Engineer: An aspartate, set among other acidic residues on a helix, marks this site on a kinesin motor domain-containing protein from Gammaproteobacteria.

The target is: MQFILRIRPINHSDLGSECPYLVDEDDYAMYANGLLDDIASEVGVLSVSRSGDSLNIDVDDKIDEKQLKEIVKPYFSNDRFCKYRFVSLDVMS

The starting nanobody, numbered sequentially rather than by an antibody scheme, is: QVQLQESGGGLVQPGGSLRLSCAASGTIVEYFAMGWYRQAPGKERELVASINSLGRTKYAESVEGRFTISRDNVKNTLYLQMNSLKPEDTAMYYCRDFSSNSWGQGTQVTVSS

This is the structural model for those sequences.
């Protein structure tokens, strides 16, 4: 089953005490590739590919949307807020 | 510049155990996904185990239940504990940092009576 995870870079509205600085495009790309590598290492994930702000995630048939949301949720907490932001997770049919 | 140095390989009898180490510099083992690969003569390099930035692990089916990947963030070192070794585990073992696509030089594991 395939899903698309959409992310975005940090913008001015995200800045605060936890994220005091913007991240340039090269660093954002590095962090997005790190996210790809992290998700590809999850149990039940068969493959991940990235095109810009979109990660295409292919999972074992045992993994549903709710389970995948719980799998990826920790990547968008703590100091990871300063690397990229969650936009959406959708099933691809 | 990322540098990875594997150690702990050797000759061991079937059913034996080894622990491989990968000392890392220029990267932070805690923050990035890393893995162990192996390559037997005449075969392609295959993923054995990986650990990601959250500490979640994934194993090849052929080693699941026998091998354990772990890390020591203080020593900045990745480990592979290999138990119940079989002759088919004989290979050169490589540490990889996924973000930099960097590899170590490898450490030989030979399982033979």
């Amino acid at each position: 089953m395939q899903f698309i995870l959409r992310i975005r870079p940090i913008n001015h509205s995200d800045l605060g005490s936890e994220c005091p600085y913007l991240v340039d495009e090269d660093d954002y790309a590095m962090y997005a590739n790190g996210l790809l590598d992290d998700i590809a290492s999850e149990v039940g994930v068969l493959s991940v590919s990235r095109s810009g702000d979109s990660l295409n995630i292919d999972v074992d048939d045992k993994i549903d949307e709710k389970q995948l949301k719980e799998i990826v949720k920790p990547y968008f907490s703590n100091d990871r807020f300063c690397k990229y932001r969650f936009v959406s997770l959708d099933v691809m049919s | 510049q990322v540098q990875l140095q594997e150690s702990g390989g050797g000759l061991v009898q079937p059913g034996g155990s080894l622990r491989l180490s990968c000392a890392a510099s220029g990267t932070i083992v805690e923050y990035f996904a890393m893995g162990w690969y192996r390559q037997a003569p005449g075969k392609e390099r295959e993923l054995v185990a990986s650990i990601n930035s959250l500490g979640r692990t994934k194993y090849a089916e052929s080693v699941e239940g026998r091998f354990t990947i772990s890390r020591d963030n203080v020593k900045n070192t990745l480990y592979l504990q290999m138990n119940s070794l079989k002759p088919e585990d004989t290979a050169m073992y490589y540490c990889r940092d996924f973000s930099s696509n960097s590899w170590g030089q490898g450490t030989q594991v030979t399982v033979s009576s």

Analyst: That is target Asp38, which faces the binder's CDR2 loop. All structures and binding changes here are computed, with no measurement to confirm them.

Engineer: Binder Ala33 rests against target Asp37, and binder Ser53 hydrogen-bonds to target Asp38 and Arg80. How would binding shift with Ala33Glu and Ser53Gly?

Analyst: It is predicted to weaken, with no reliable pose. Glutamate may repel Asp37, while glycine removes a bonding hydroxyl.

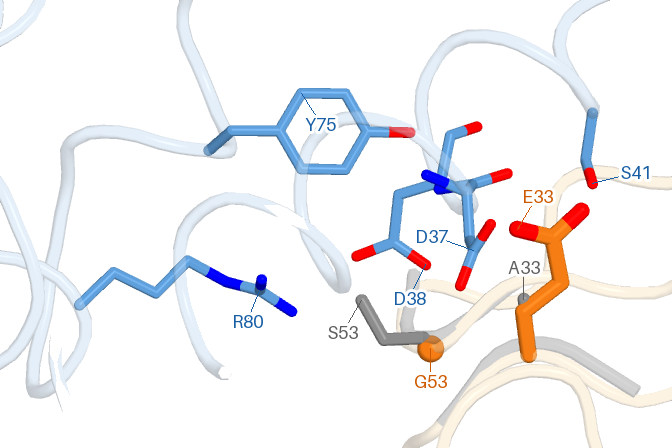
Ala33Glu and Ser53Gly overlaid on the earlier pose, with old side chains gray, new ones orange, and target residues including Asp37, Asp38 and Arg80 blue. The close-ups each come from a single predicted structure, whose polar contacts are dashed; only those that persist from model to model count as bonds in the text.

Engineer: In CDR2, Arg56 forms a salt bridge with target Glu42 and bonds to target Ile71's backbone, while Thr57 grazes target Ser41 and Val43. Could Arg56Lys with Thr57Leu boost binding?

Analyst: No, predicted binding falls, and the placement is uncertain. Lysine keeps the charge but may not span both partners as arginine does.

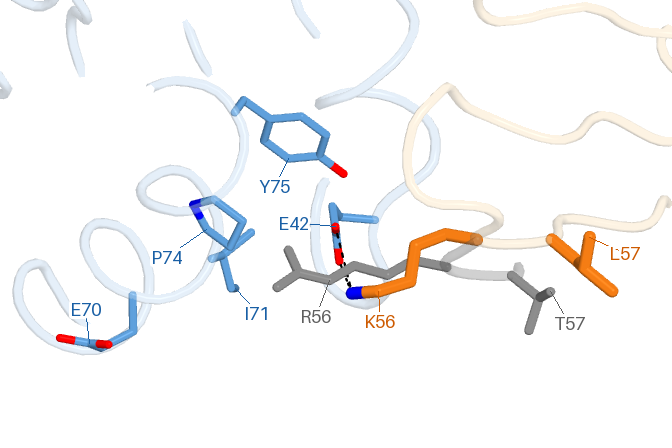
Arg56Lys and Thr57Leu, with target Glu42 and Ile71.

Engineer: True or false: Arg56Pro, replacing that same partner of target Glu42, makes a weaker binder.

Analyst: True, as modelled, and no clear pose emerges. Proline cannot form the salt bridge and may distort the loop.

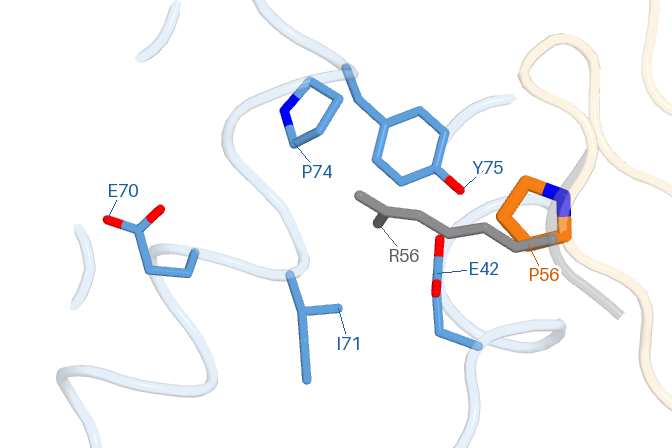
Arg56Pro, with target Glu42 and Ile71.

Engineer: Does Thr57Phe, at the light contact with target Ser41 and Val43, outperform the running best?

Analyst: No, it is predicted to underperform, without a settled pose. Such faint contacts hardly explain this; perhaps threonine supports the loop's shape.

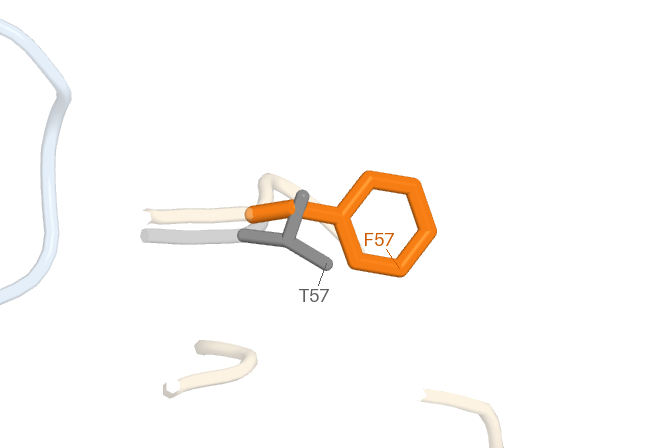
Thr57Phe, with no target residue close enough to draw.

Engineer: Binder Ser53 bonds to target Asp38 and Arg80, and Ser99 in CDR3 brushes target Asp37. What would Ser53Ala with Ser99Gly do?

Analyst: Binding is expected to weaken, and the contacts are unresolved. The lost hydroxyl at 53 or a floppier CDR3 could be responsible.

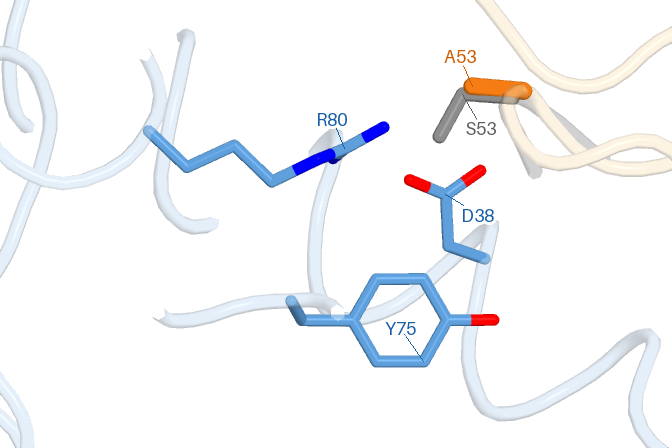
Ser53Ala overlaid on the earlier pose, with target Asp38 and Arg80.

Engineer: Binder Asn52 hydrogen-bonds to the target's Glu42, Tyr75 and Asp38 backbone, and binder Lys58 to the target backbone at Ala40 and Val45. Could Asn52Asp with Lys58Ser improve binding?

Analyst: No, computed binding drops, leaving no dependable pose. Both substitutions make CDR2 more negative, which probably suits this acidic patch poorly.

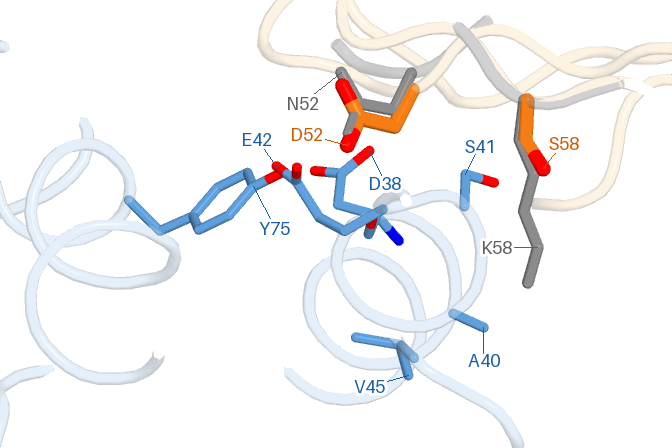
Asn52Asp and Lys58Ser overlaid on the earlier pose, with target Asp38, Ala40 and Glu42.

Engineer: True or false: Arg56Tyr, at the salt bridge to target Glu42, weakens binding.

Analyst: True, by prediction, with the docking unclear. Tyrosine can hydrogen-bond but lacks the charge that presumably matters here.

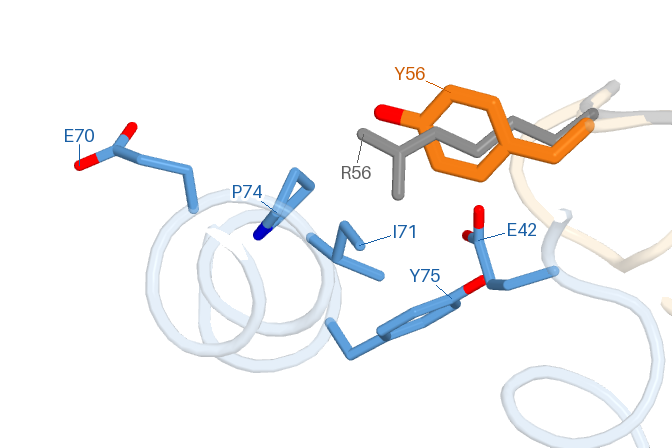
Arg56Tyr overlaid on the earlier pose, with target Glu42 and Ile71.

Engineer: Binder Leu54 nestles against target Pro74, Tyr75 and Arg80, while binder Thr57 skims the site. Does Leu54Phe with Thr57Val beat the running best?

Analyst: No, it is predicted to trail, with no firm placement. The ring may crowd leucine's niche, though valine also removes threonine's hydroxyl.

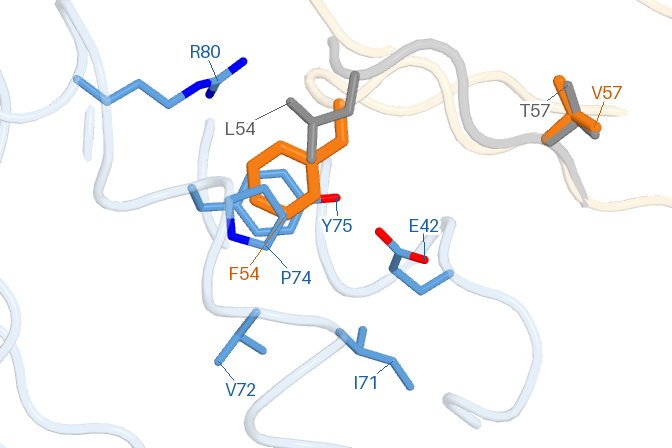
Leu54Phe and Thr57Val overlaid on the earlier pose, with target Pro74, Tyr75 and Arg80.

Engineer: How would binding shift with Arg56Tyr and Thr57Ile, replacing the partner of target Glu42 and its lightly touching neighbor?

Analyst: Modelled binding weakens, and the pose is doubtful. Isoleucine apparently cannot make up for the missing salt bridge.

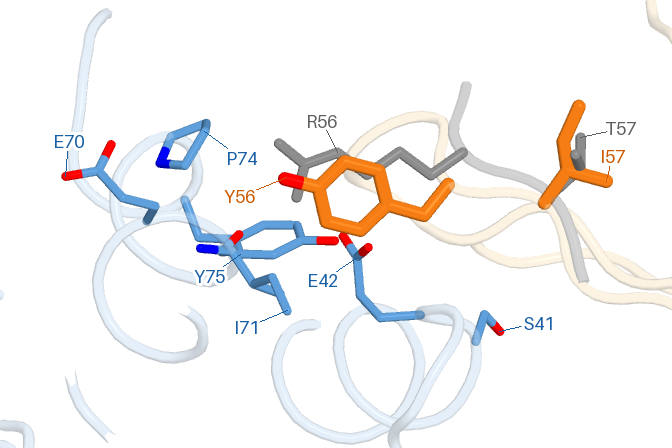
Arg56Tyr and Thr57Ile overlaid on the earlier pose, with target Ser41 and Glu42.

Engineer: Binder Leu54 sits against target Pro74 and Tyr75, and Phe98 in CDR3 against target Asp37. Could Leu54Phe with Phe98Thr boost binding?

Analyst: No, a loss is predicted, with no trustworthy pose. Added bulk at 54 or lost packing at 98 could explain it.

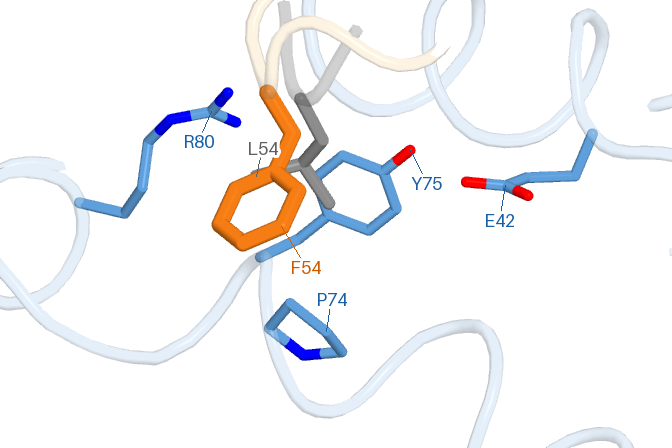
Leu54Phe, with target Pro74, Tyr75 and Arg80.

Engineer: True or false: Asn52His, amid the hydrogen bonds to target Asp38, Glu42 and Tyr75, weakens binding.

Analyst: True in the prediction, which leaves the contacts undefined. Histidine's larger ring probably fits poorly where the compact amide sits.

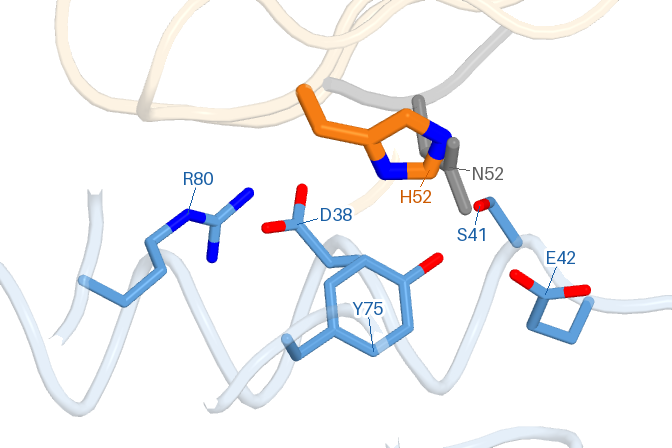
Asn52His, with target Asp38, Glu42 and Tyr75.

Engineer: Leu54Trp replaces the leucine against target Pro74, and Ser99Tyr the serine grazing target Asp37. Does this pair outperform the running best?

Analyst: No, it is computed to underperform and lacks a convincing pose. Either aromatic side chain may be too large.

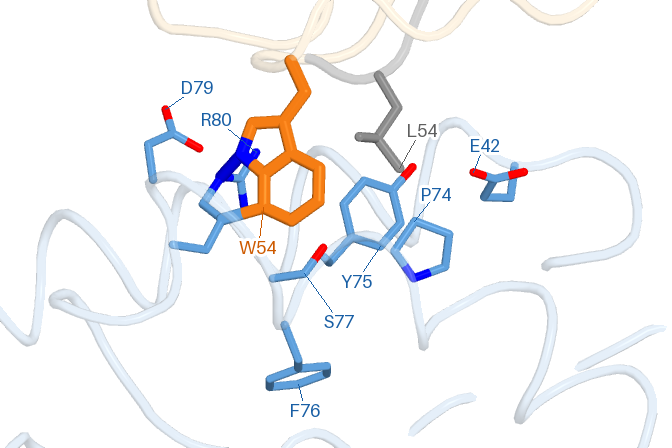
Leu54Trp, with target Pro74, Tyr75 and Arg80.

Engineer: Binder Tyr31 in CDR1 has no steady contact, and binder Ser99 only brushes target Asp37. How would Tyr31Asp with Ser99Val shift binding?

Analyst: It is predicted to strengthen, so both enter the running best. Val99 lies against target Met30 and Asn33, and its backbone hydrogen-bonds to target Asp37. Binder Asp31 has no steady partner, suggesting that valine's compact hydrophobic packing helps, although this round cannot separate the two.

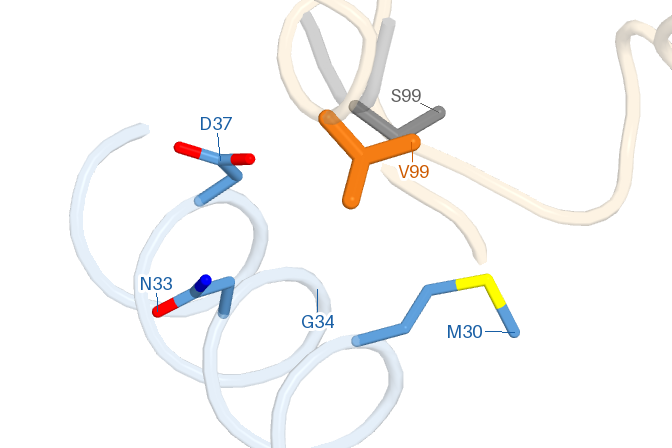
Ser99Val, with target Met30, Asn33 and Asp37.

Engineer: Ala33 in CDR1 touches target Asp37. Could Ala33Arg boost binding?

Analyst: Yes, predicted binding improves, and the substitution stays. Arg33 forms a salt bridge with target Asp37 and reaches target Ser41, so length and positive charge plausibly suit this helix. Binder Asp31 also pairs with target Lys83, and binder Phe32 meets target Gly34. These gains seem to outweigh lost hydrogen bonds from binder Asn52, Arg56 and Lys58 to the target backbone.

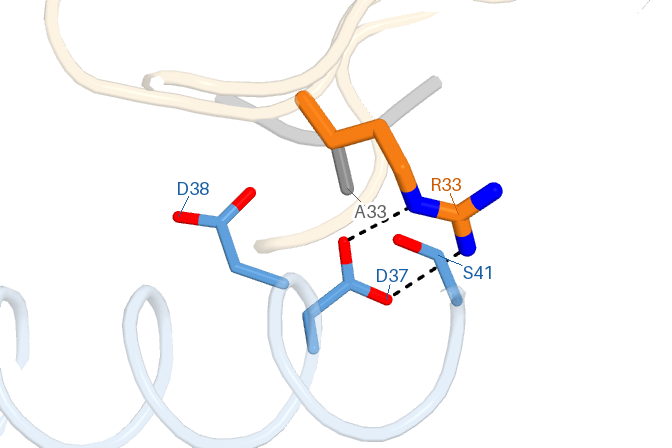
Ala33Arg, with target Asp37, Asp38 and Ser41.

Engineer: Binder Asp31 now pairs with target Lys83, and binder Leu54 touches target Pro74 and Tyr75. True or false: Asp31Gln with Leu54Phe weakens binding.

Analyst: True, and the predicted loss is large, with no reliable pose. Glutamine gives up the salt bridge, and phenylalanine may again be too bulky.

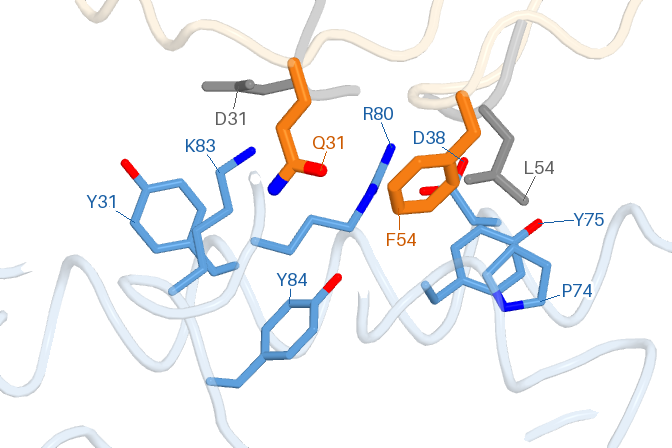
Asp31Gln and Leu54Phe overlaid on the earlier pose, with target Pro74, Tyr75 and Lys83.

Engineer: Glu30 in CDR1 has no steady contact, and binder Lys58 now bonds to target Ser41's backbone. Does Glu30Gln with Lys58Gln outperform the running best?

Analyst: Yes, by a wide predicted margin, and both carry forward. Gln30 has no steady partner and Gln58 merely grazes target Ser41, so their own contacts do not explain it. Binder Asp31 leaves target Lys83 to rest against and hydrogen-bond with target Tyr31. That rearrangement may help, as might removing a negative charge from CDR1.

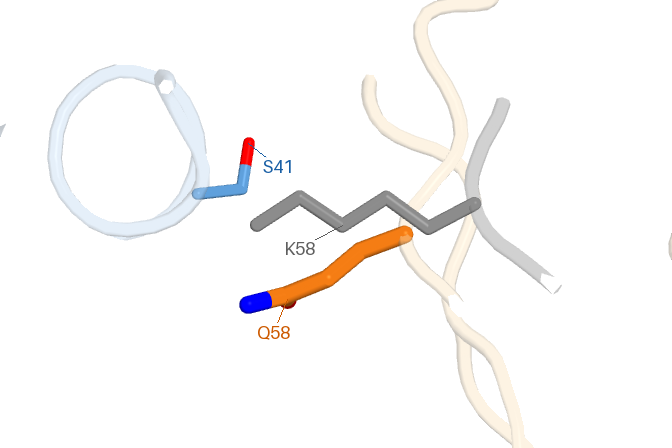
Lys58Gln, with target Ser41.

Engineer: Binder Ser53 still bonds to target Asp38 and Arg80, and binder Leu54 meets target Pro74, Tyr75 and Arg80. How would Ser53Asn with Leu54Ile shift binding?

Analyst: It is predicted to weaken sharply, leaving the placement uncertain. Asparagine may be too long for serine's hydrogen bonds, and isoleucine's earlier branch may spoil the packing.

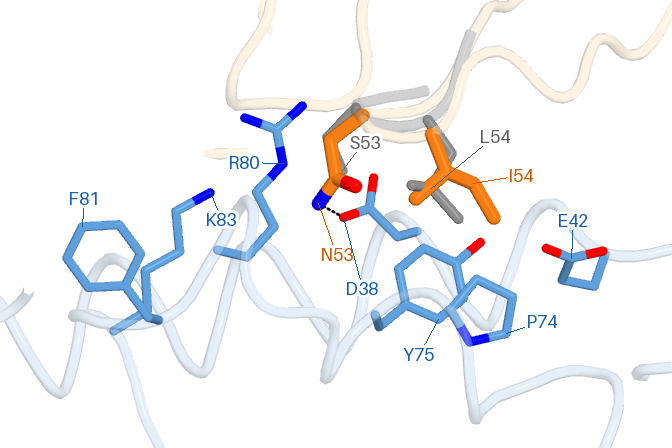
Ser53Asn and Leu54Ile, with target Asp38, Tyr75 and Arg80.

Engineer: Binder Asp31 bonds to target Tyr31 and touches target Phe81, while binder Arg33 lies along target Asp37 and Ser41. Could Asp31Met with Arg33Ile boost binding?

Analyst: No, computed binding falls steeply, with no clear pose. Hydrophobic replacements probably sacrifice both the hydrogen bond and the charge match with the acidic helix.

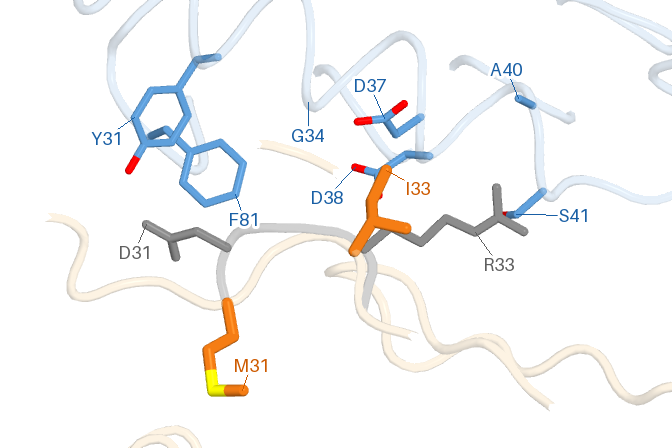
Asp31Met and Arg33Ile overlaid on the earlier pose, with target Tyr31, Asp37 and Ser41.

Engineer: Which design is best overall?

Analyst: The one carrying Glu30Gln, Tyr31Asp, Ala33Arg, Lys58Gln and Ser99Val. It is predicted to bind far better than the start, with a confidently modelled interface.

Its sequence is: QVQLQESGGGLVQPGGSLRLSCAASGTIVQDFRMGWYRQAPGKERELVASINSLGRTQYAESVEGRFTISRDNVKNTLYLQMNSLKPEDTAMYYCRDFVSNSWGQGTQVTVSS

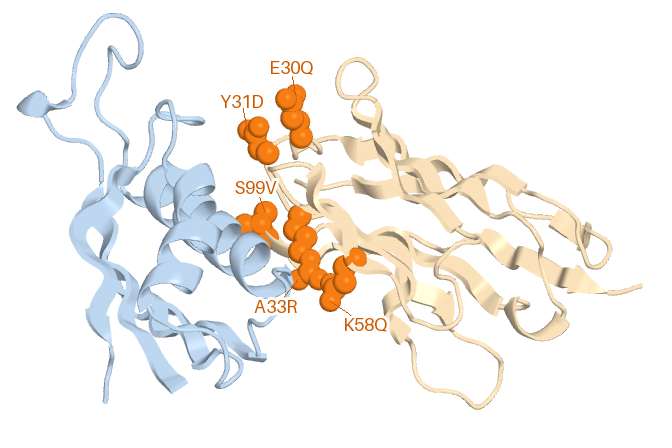
The final complex, with the target pale blue, the binder pale orange and side chains that differ from the start as orange spheres.

Engineer: What does this target want from a binder?

Analyst: The predictions favor preserving the center of CDR2. That means Asn52's amide for target Ser41 and Tyr75, Ser53's small hydroxyl for target Asp38 and Arg80, Leu54's aliphatic shape for target Pro74 and Tyr75, and Arg56's charge for target Glu42.

In CDR1 they favor Asp31 bonding to target Tyr31, aromatic Phe32 over target Met30 and Gly34, and a long Arg33 along target Asp37 and Ser41, although its salt bridge does not persist. In CDR3, Phe98 covers target Asp37, and compact Val99 fits against target Met30, Asn33 and Gly34. Neutral glutamines at binder positions 30 and 58 are favored as a pair.

The predictions discourage replacing binder Asn52 or Arg56, or putting a bulky ring at 57. With less certainty, because those substitutions come in pairs, they also argue against aromatics at 54, resizing Ser53, and placing acidic side chains opposite target Asp37, Asp38 and Glu42.